Scientist: The target is a bacterial DNA polymerase beta domain protein region: MLTQEQILSLLRRNKAYLCHEYGVKTIGIFGSYAKGCATEESDVDVLVEFERPIGFRFVEFAEYLEKLLGRHVDVLTPAGVQGIRMAAVAMDIAGSVVCV

The starting nanobody, numbered sequentially along its chain, is: QVQLVESGGGLVQAGGSLRLSCAASGRTFSISEMGWFRQAPGKERESVAAIEVSDGTTHYADSVKGRFTISRDNSKNTVYLQMNSLKPEDTAVYYCAALDEGPDYLYKLKVYWGQGTQVTVSS

Predicted structure:
Amino acid sequence: MLTQEQILSLLRRNKAYLCHEYGVKTIGIFGSYAKGCATEESDVDVLVEFERPIGFRFVEFAEYLEKLLGRHVDVLTPAGVQGIRMAAVAMDIAGSVVCV
Amino acid sequence: QVQLVESGGGLVQAGGSLRLSCAASGRTFSISEMGWFRQAPGKERESVAAIEVSDGTTHYADSVKGRFTISRDNSKNTVYLQMNSLKPEDTAVYYCAALDEGPDYLYKLKVYWGQGTQVTVSS
């Protein structure tokens, strides 16, 4: 089972690729892994801001993250038009977003 | 909850044509893109064509450009894939897909899939 630190390390090491290949602007984790209460059955919750809408390349993006992290990944994004507002609200609500 | 129902698959001779349909129902108001994927036996599922709901922008895999055309009927939440000049290599199960961005202030990206329709192109 991966730890929070191992997940963050994997994302950090791959951030340049994610930015270049998928247009990732920012990426962080939230939920149980970010709060330190994950179990072996917990999904990894990621918050991703894209430079442009990812479209159906989301399928390959999600598969890449799942192969990288070895478990199911749920992806949230800010609303396309209001990214800054939604990112701030996400951080307020989650209270636990850990960015890389 | 979004349900996708495909139709129009079948057996066709090489060089022939088929038209696939996919009707979306349920909570479709947050669907941002619809499209088609295909999976041949022993191969990974691949994107074929997609259409953006907001402005109708289309995308195609290189292997189908010039032969396949995706279109959408906004009034019926239905997308179509017109497949012309079919080749044996186009033989696959074709899946309709819908990208849902969700109605919340934080959008959970999710893809809904149909059950698939078989397309078989004989030589």

Where do they meet?

Colleague: Target F56, F58 and V59 form a hydrophobic patch on a helix. Binder E33, F37, A50, A97, L99 and V111 surround target F56, while CDR3 also runs along the target strand from D74 to L76 and into the following loop. The structures and outcomes are all model predictions, untested by experiment. Each mutant is compared with the template, the best design so far.

Scientist: What does A98P/Y107G do in CDR3?

Colleague: It ranks far lower, with no reliable binding pose. Binder A98 only grazes target F56, but Y107 touches target A79 and forms a backbone hydrogen bond with T77. Proline constrains the backbone and glycine loosens it, so either may disturb the loop.

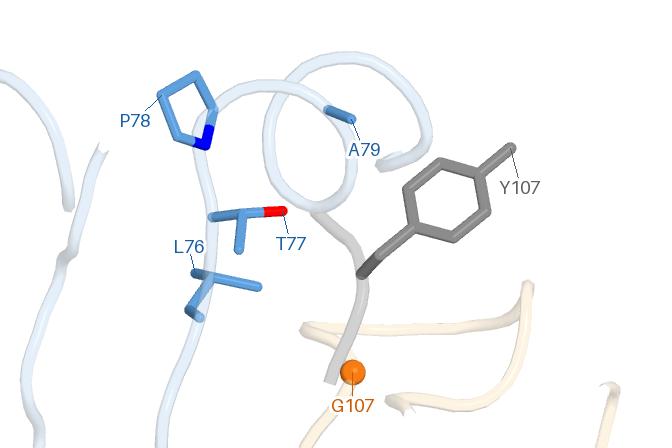
Y107G is shown near target L76, T77 and A79, with the old side chain gray, the new one orange and target residues blue. These views use one predicted model apiece and draw its polar contacts as dashes; the description keeps to bonds found in a majority of the models.

Scientist: And L106Y/K108R/L109R, further along that loop?

Colleague: Predicted affinity decreases sharply, and the placement becomes uncertain. In the template, L106 and K108 rest on target L76, K108 pairs with target D74, and L109 lies against target F58 and T77. Putting a charge beside that phenylalanine is a plausible cost.

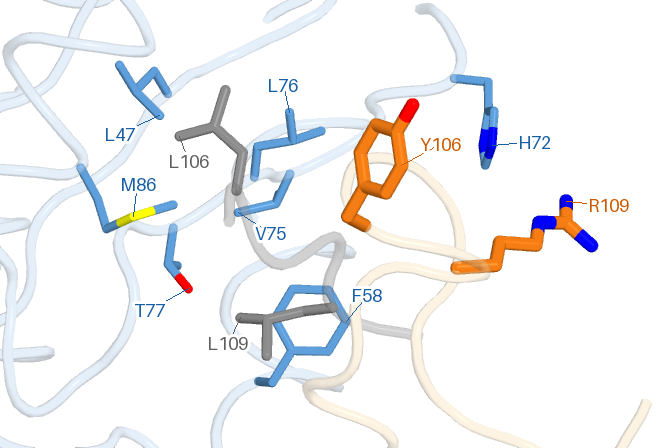
L106Y and L109R are overlaid on the template's pose, near target F58, L76 and T77.

Scientist: How about A97T/Y107F/V111I, also in CDR3?

Colleague: That is a much poorer predicted binder, without a dependable pose. Binder A97 and V111 both touch target F56, and V111 also meets F58 and V59. Enlarging both may crowd the patch, though Y107 loses its hydroxyl at the same time.

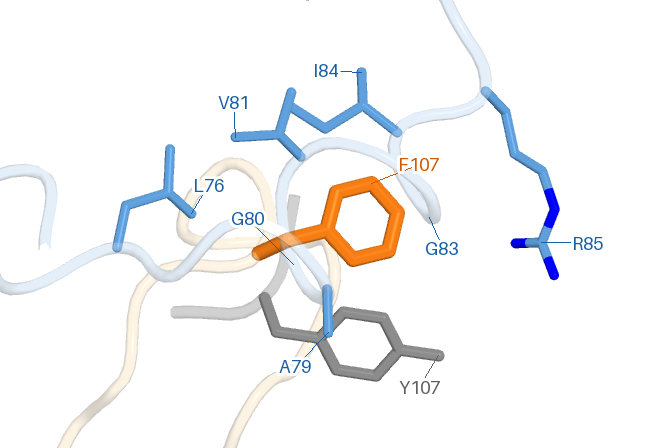
Y107F is shown with target L76, A79 and I84.

Scientist: What about Y105Q/Y107F/K108R?

Colleague: It ranks about level, so the template stays. Q105 gives up the tyrosine's contacts with target M86 and V89, and F107 merely brushes target L76, without the T77 hydrogen bond. R108, still positive, keeps the salt bridge to target D74. These tyrosine contacts appear dispensable here.

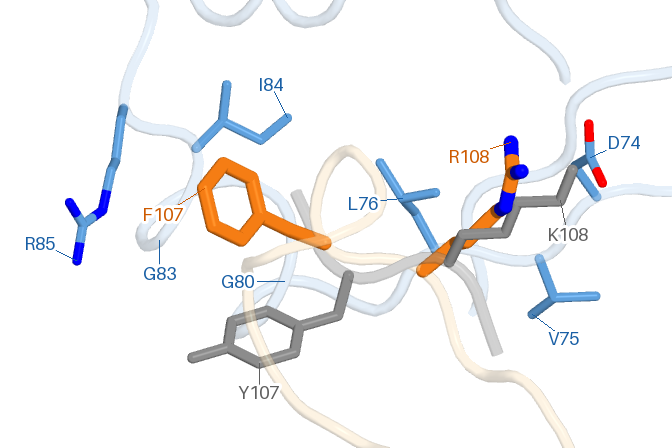
Y107F and K108R are shown with target D74, L76 and I84.

Scientist: How does D104P/L109M fare?

Colleague: It is a better predicted binder and becomes the template. M109 keeps leucine's contacts with target F58 and T77 and its backbone hydrogen bond to V75. Neither residue at binder position 104 touches the target steadily. Binder K108 gains a salt bridge to target D45, while Y107 leaves target A79. Flexible methionine may fit better, or proline may steady the loop; their effects cannot be separated.

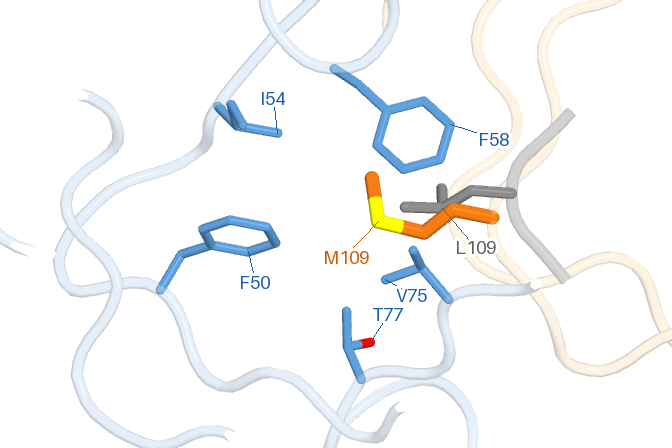
L109M is shown with target F58, V75 and T77.

Scientist: What happens with E33H in CDR1 plus L99K/E101Y in CDR3?

Colleague: The mutant ranks far lower and has no trustworthy pose. Binder E101 has no steady contact, but E33 touches target F56, and L99 covers target G55, F56 and F58. Lysine probably suits that nonpolar surface poorly.

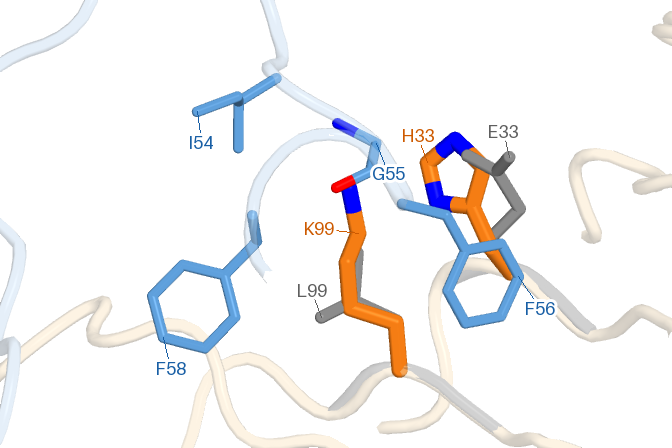
L99K and E33H are overlaid on the template's pose, near target G55, F56 and F58.

Scientist: And G35A in CDR1 with L99D/K108R?

Colleague: Predicted affinity decreases steeply, leaving the complex unresolved. Binder G35 lies at the edge of target F56, and K108 pairs with target D45 and D74. Arginine was tolerated there earlier, so suspicion falls on the added methyl at 35 or on aspartate replacing leucine against the aromatic rings.

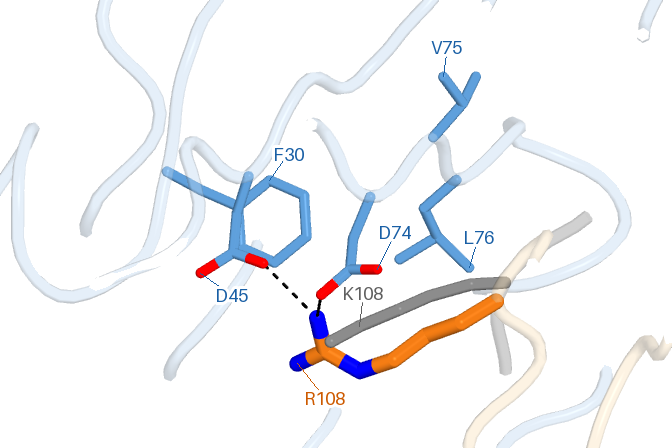
K108R is shown with target D45, D74 and L76.

Scientist: What does E33M/E52D/M109R give, spanning all three CDRs?

Colleague: A far poorer predicted binder, with no settled pose. Binder E52 has no steady contact, whereas E33 meets target F56 and M109 meets target F58. Both mutants with R109 fare badly, suggesting a need for a nonpolar side chain, although each carries other replacements.

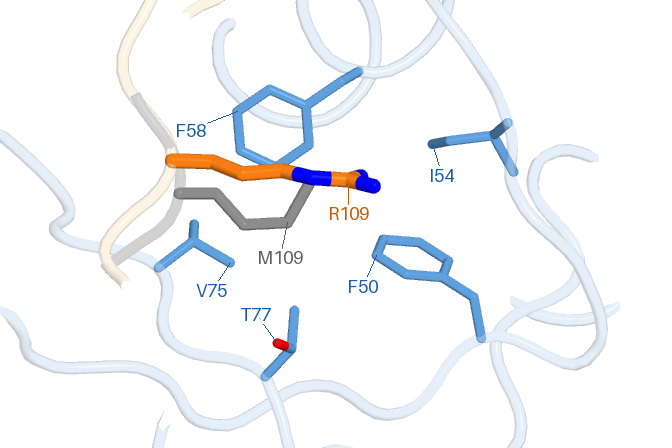
M109R is shown with target I54, F58 and T77.

Scientist: Suppose three neighbors change together, as in A97T/A98Y/L99P?

Colleague: It ranks much lower, and no convincing pose emerges. In the template this stretch lies over target F56. Proline would remove leucine's reach and a backbone NH, while its neighbors grow bulkier, so both packing and loop shape may suffer.

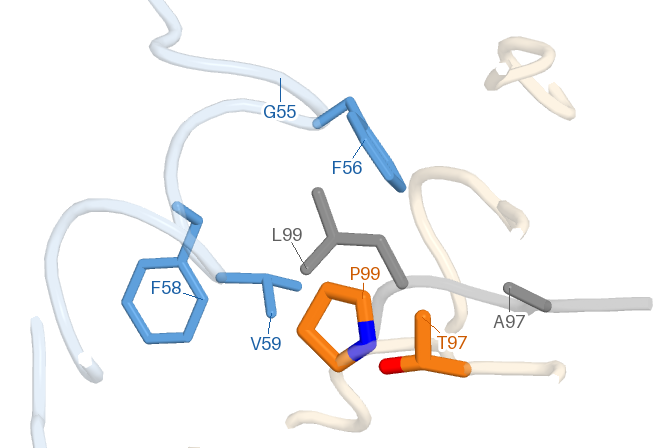
L99P and A97T are shown with target G55, F56 and F58.

Scientist: How about F29S/E52R/Y107P, with one replacement in each CDR?

Colleague: Predicted affinity increases, and this becomes the template. Binder Y107 was resting on target I84; P107 nestles against target L76, T77, P78 and A87 and restores the backbone hydrogen bond to T77. R52 now brushes target P53, position 29 still has no steady contact, and K108 loses its bridge to target D45. The compact proline ring may suit the target loop, but the gain belongs to the trio.

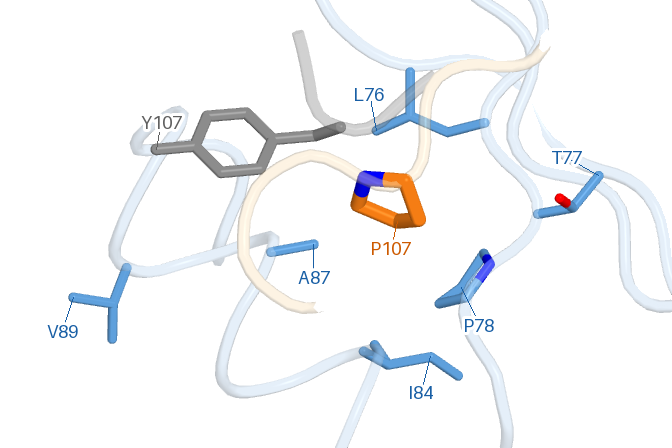
Y107P is shown with target L76, T77, P78 and A87.

Scientist: What comes of L99Y/Y105N/K108F?

Colleague: It is a much poorer predicted binder whose position cannot be pinned down. Binder Y105 only skims target A87 and A90, so the other replacements are likelier causes. Phenylalanine at 108 cannot pair with target D74, and tyrosine at 99 may be too bulky beside target F56 and F58.

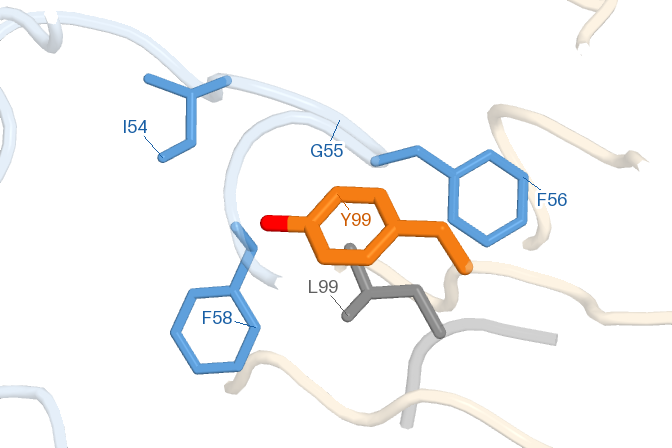
L99Y is shown with target G55, F56 and F58.

Scientist: And G35R/P104L/K110H, in CDR1 and CDR3?

Colleague: This ranks far lower. R35 presses on target F56, which glycine hardly reached, while binder A50 loses that ring and M109 picks up target I54. L104 trades faint contact with target G83 and A87 for M86, and H110 grazes target F58 as lysine did. A large, charged residue may disrupt the fit around target F56.

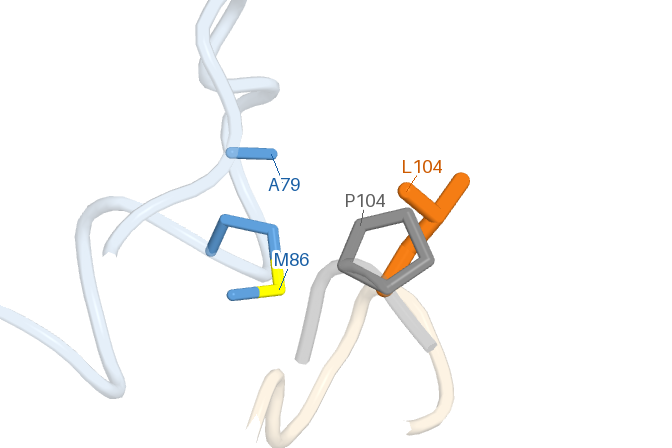
P104L is shown with target A79 and M86.

Scientist: What about E33D/P103S/Y105E, in the same loops?

Colleague: The mutant ranks higher and takes over as the template. The shorter D33 still touches target F56, and position 103 has no steady contact either way. Where tyrosine skimmed target A87 and A90, E105 forms a salt bridge with target R85. Binder P104 now lies against R85 too, with a backbone hydrogen bond. Engaging that loop may explain the gain.

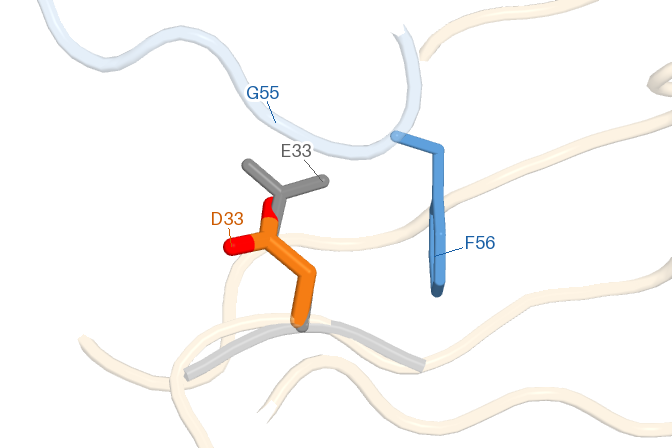
E33D is shown with target G55 and F56.

Scientist: How does L99I/E105F compare?

Colleague: Predicted affinity decreases. I99 keeps target F56 and F58 but loses G55, perhaps because it branches closer to the backbone. F105 leaves target R85, and the hydrogen bond from binder P104 goes too. New contacts, from binder D33 to target G55 and binder F37 to target E60, apparently do not compensate.

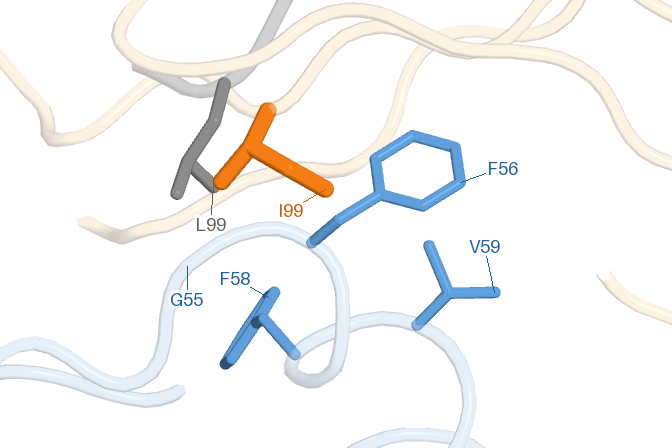
L99I is shown with target G55, F56 and F58.

Scientist: And R52V/A97G, in CDR2 and CDR3?

Colleague: Predicted affinity is essentially unchanged, and the template stands. V52 loses arginine's contact with target P53, and binder E105 sits less closely on target R85. G97 scarcely reaches target F56, but binder V111 now meets that ring, possibly making up for the missing methyl.

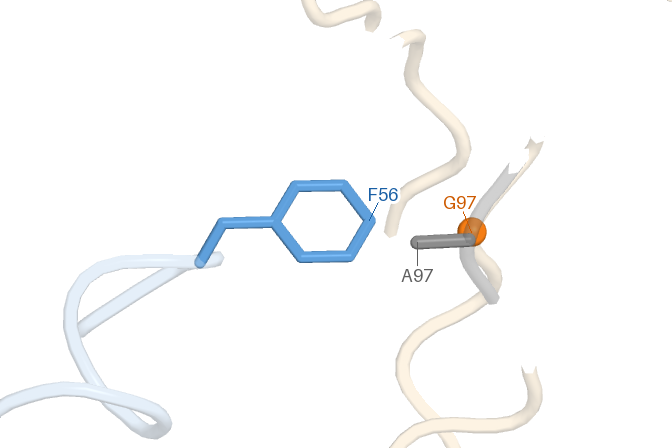
A97G is shown with target F56.

Scientist: What does A98Y/E105W do?

Colleague: It is a comparable predicted binder and is not carried forward. Y98 grazes target F56 just as alanine does, so this position seems to have room. W105 only brushes target R85 and cannot form the salt bridge, which suggests that the bridge is not essential.

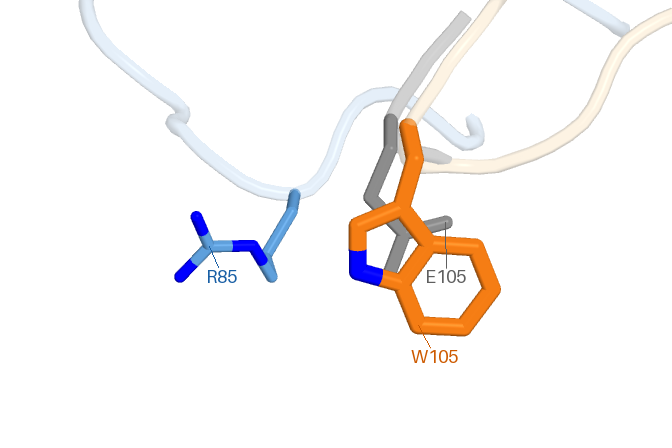
E105W is shown with target R85.

Scientist: How about L99G/E105Y/K108R?

Colleague: It ranks far lower, with no credible pose. Binder E105 and K108 pair with target R85 and D74, yet an aromatic at 105 and arginine at 108 have each been tolerated. The likeliest cause is glycine at 99, which leaves no side chain to cover target F56 and F58.

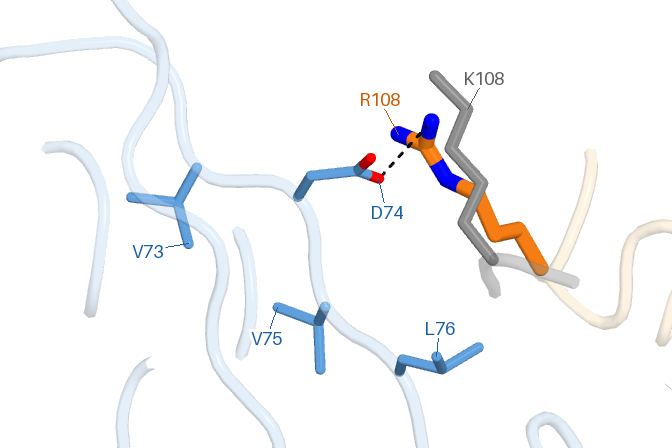
K108R is shown with target D74, V75 and L76.

Scientist: And L99D/P104S/P107I?

Colleague: Predicted affinity decreases greatly, and the pose is again uncertain. In the template, P104 contacts target R85 and P107 contacts target L76 and I84. Losing both prolines may loosen CDR3, while D99 brings a charge to the hydrophobic patch.

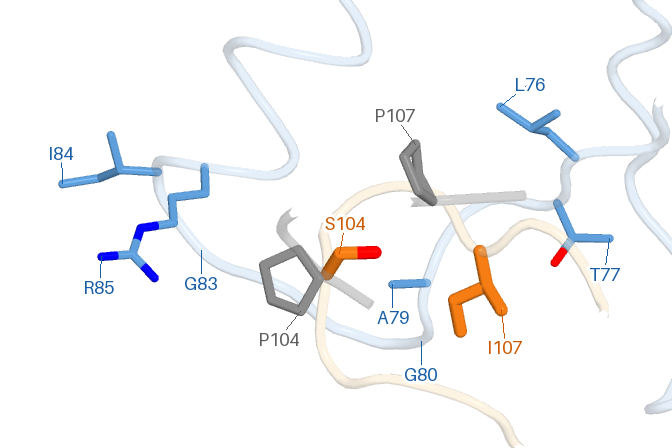
P107I and P104S are shown with target L76, I84 and R85.

Scientist: Which design is best overall?

Colleague: The one carrying F29S/E33D/E52R/P103S/D104P/Y105E/Y107P/L109M. It is a far better predicted binder than the start, with a confidently modelled interface: QVQLVESGGGLVQAGGSLRLSCAASGRTSSISDMGWFRQAPGKERESVAAIRVSDGTTHYADSVKGRFTISRDNSKNTVYLQMNSLKPEDTAVYYCAALDEGSPELPKMKVYWGQGTQVTVSS

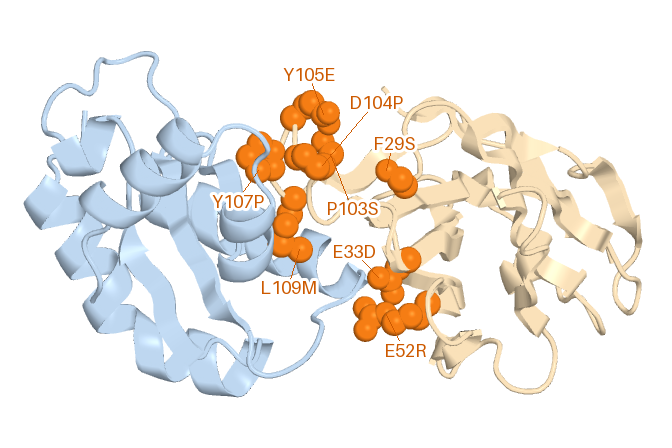
The final complex shows the target in pale blue, the binder in pale orange and side chains that differ from the start as orange spheres.

Scientist: So what does this target want from a binder?

Colleague: The predictions favor snug, mostly nonpolar cover for target F56, F58 and V59, supplied by binder F37, A50, A97, L99, M109, V111 and W113, with D33 alongside. Leucine looks best at 99: every mutant replacing it ranks lower, although none changes it alone. Positions 35 and 97 seem to want very small residues, and 109 methionine or leucine, with its backbone bonded to target V75.

Around that patch, they favor a positive residue at binder 108 for target D74, and prolines at 104 and 107 against target R85, L76 and I84. Binder E105 pairs with target R85, though that position is more forgiving, and framework R45 pairs with target E63. The replacements to avoid, judging from mutants that change several positions at once, are charges at 99 or 109 and added bulk at 35 or 97.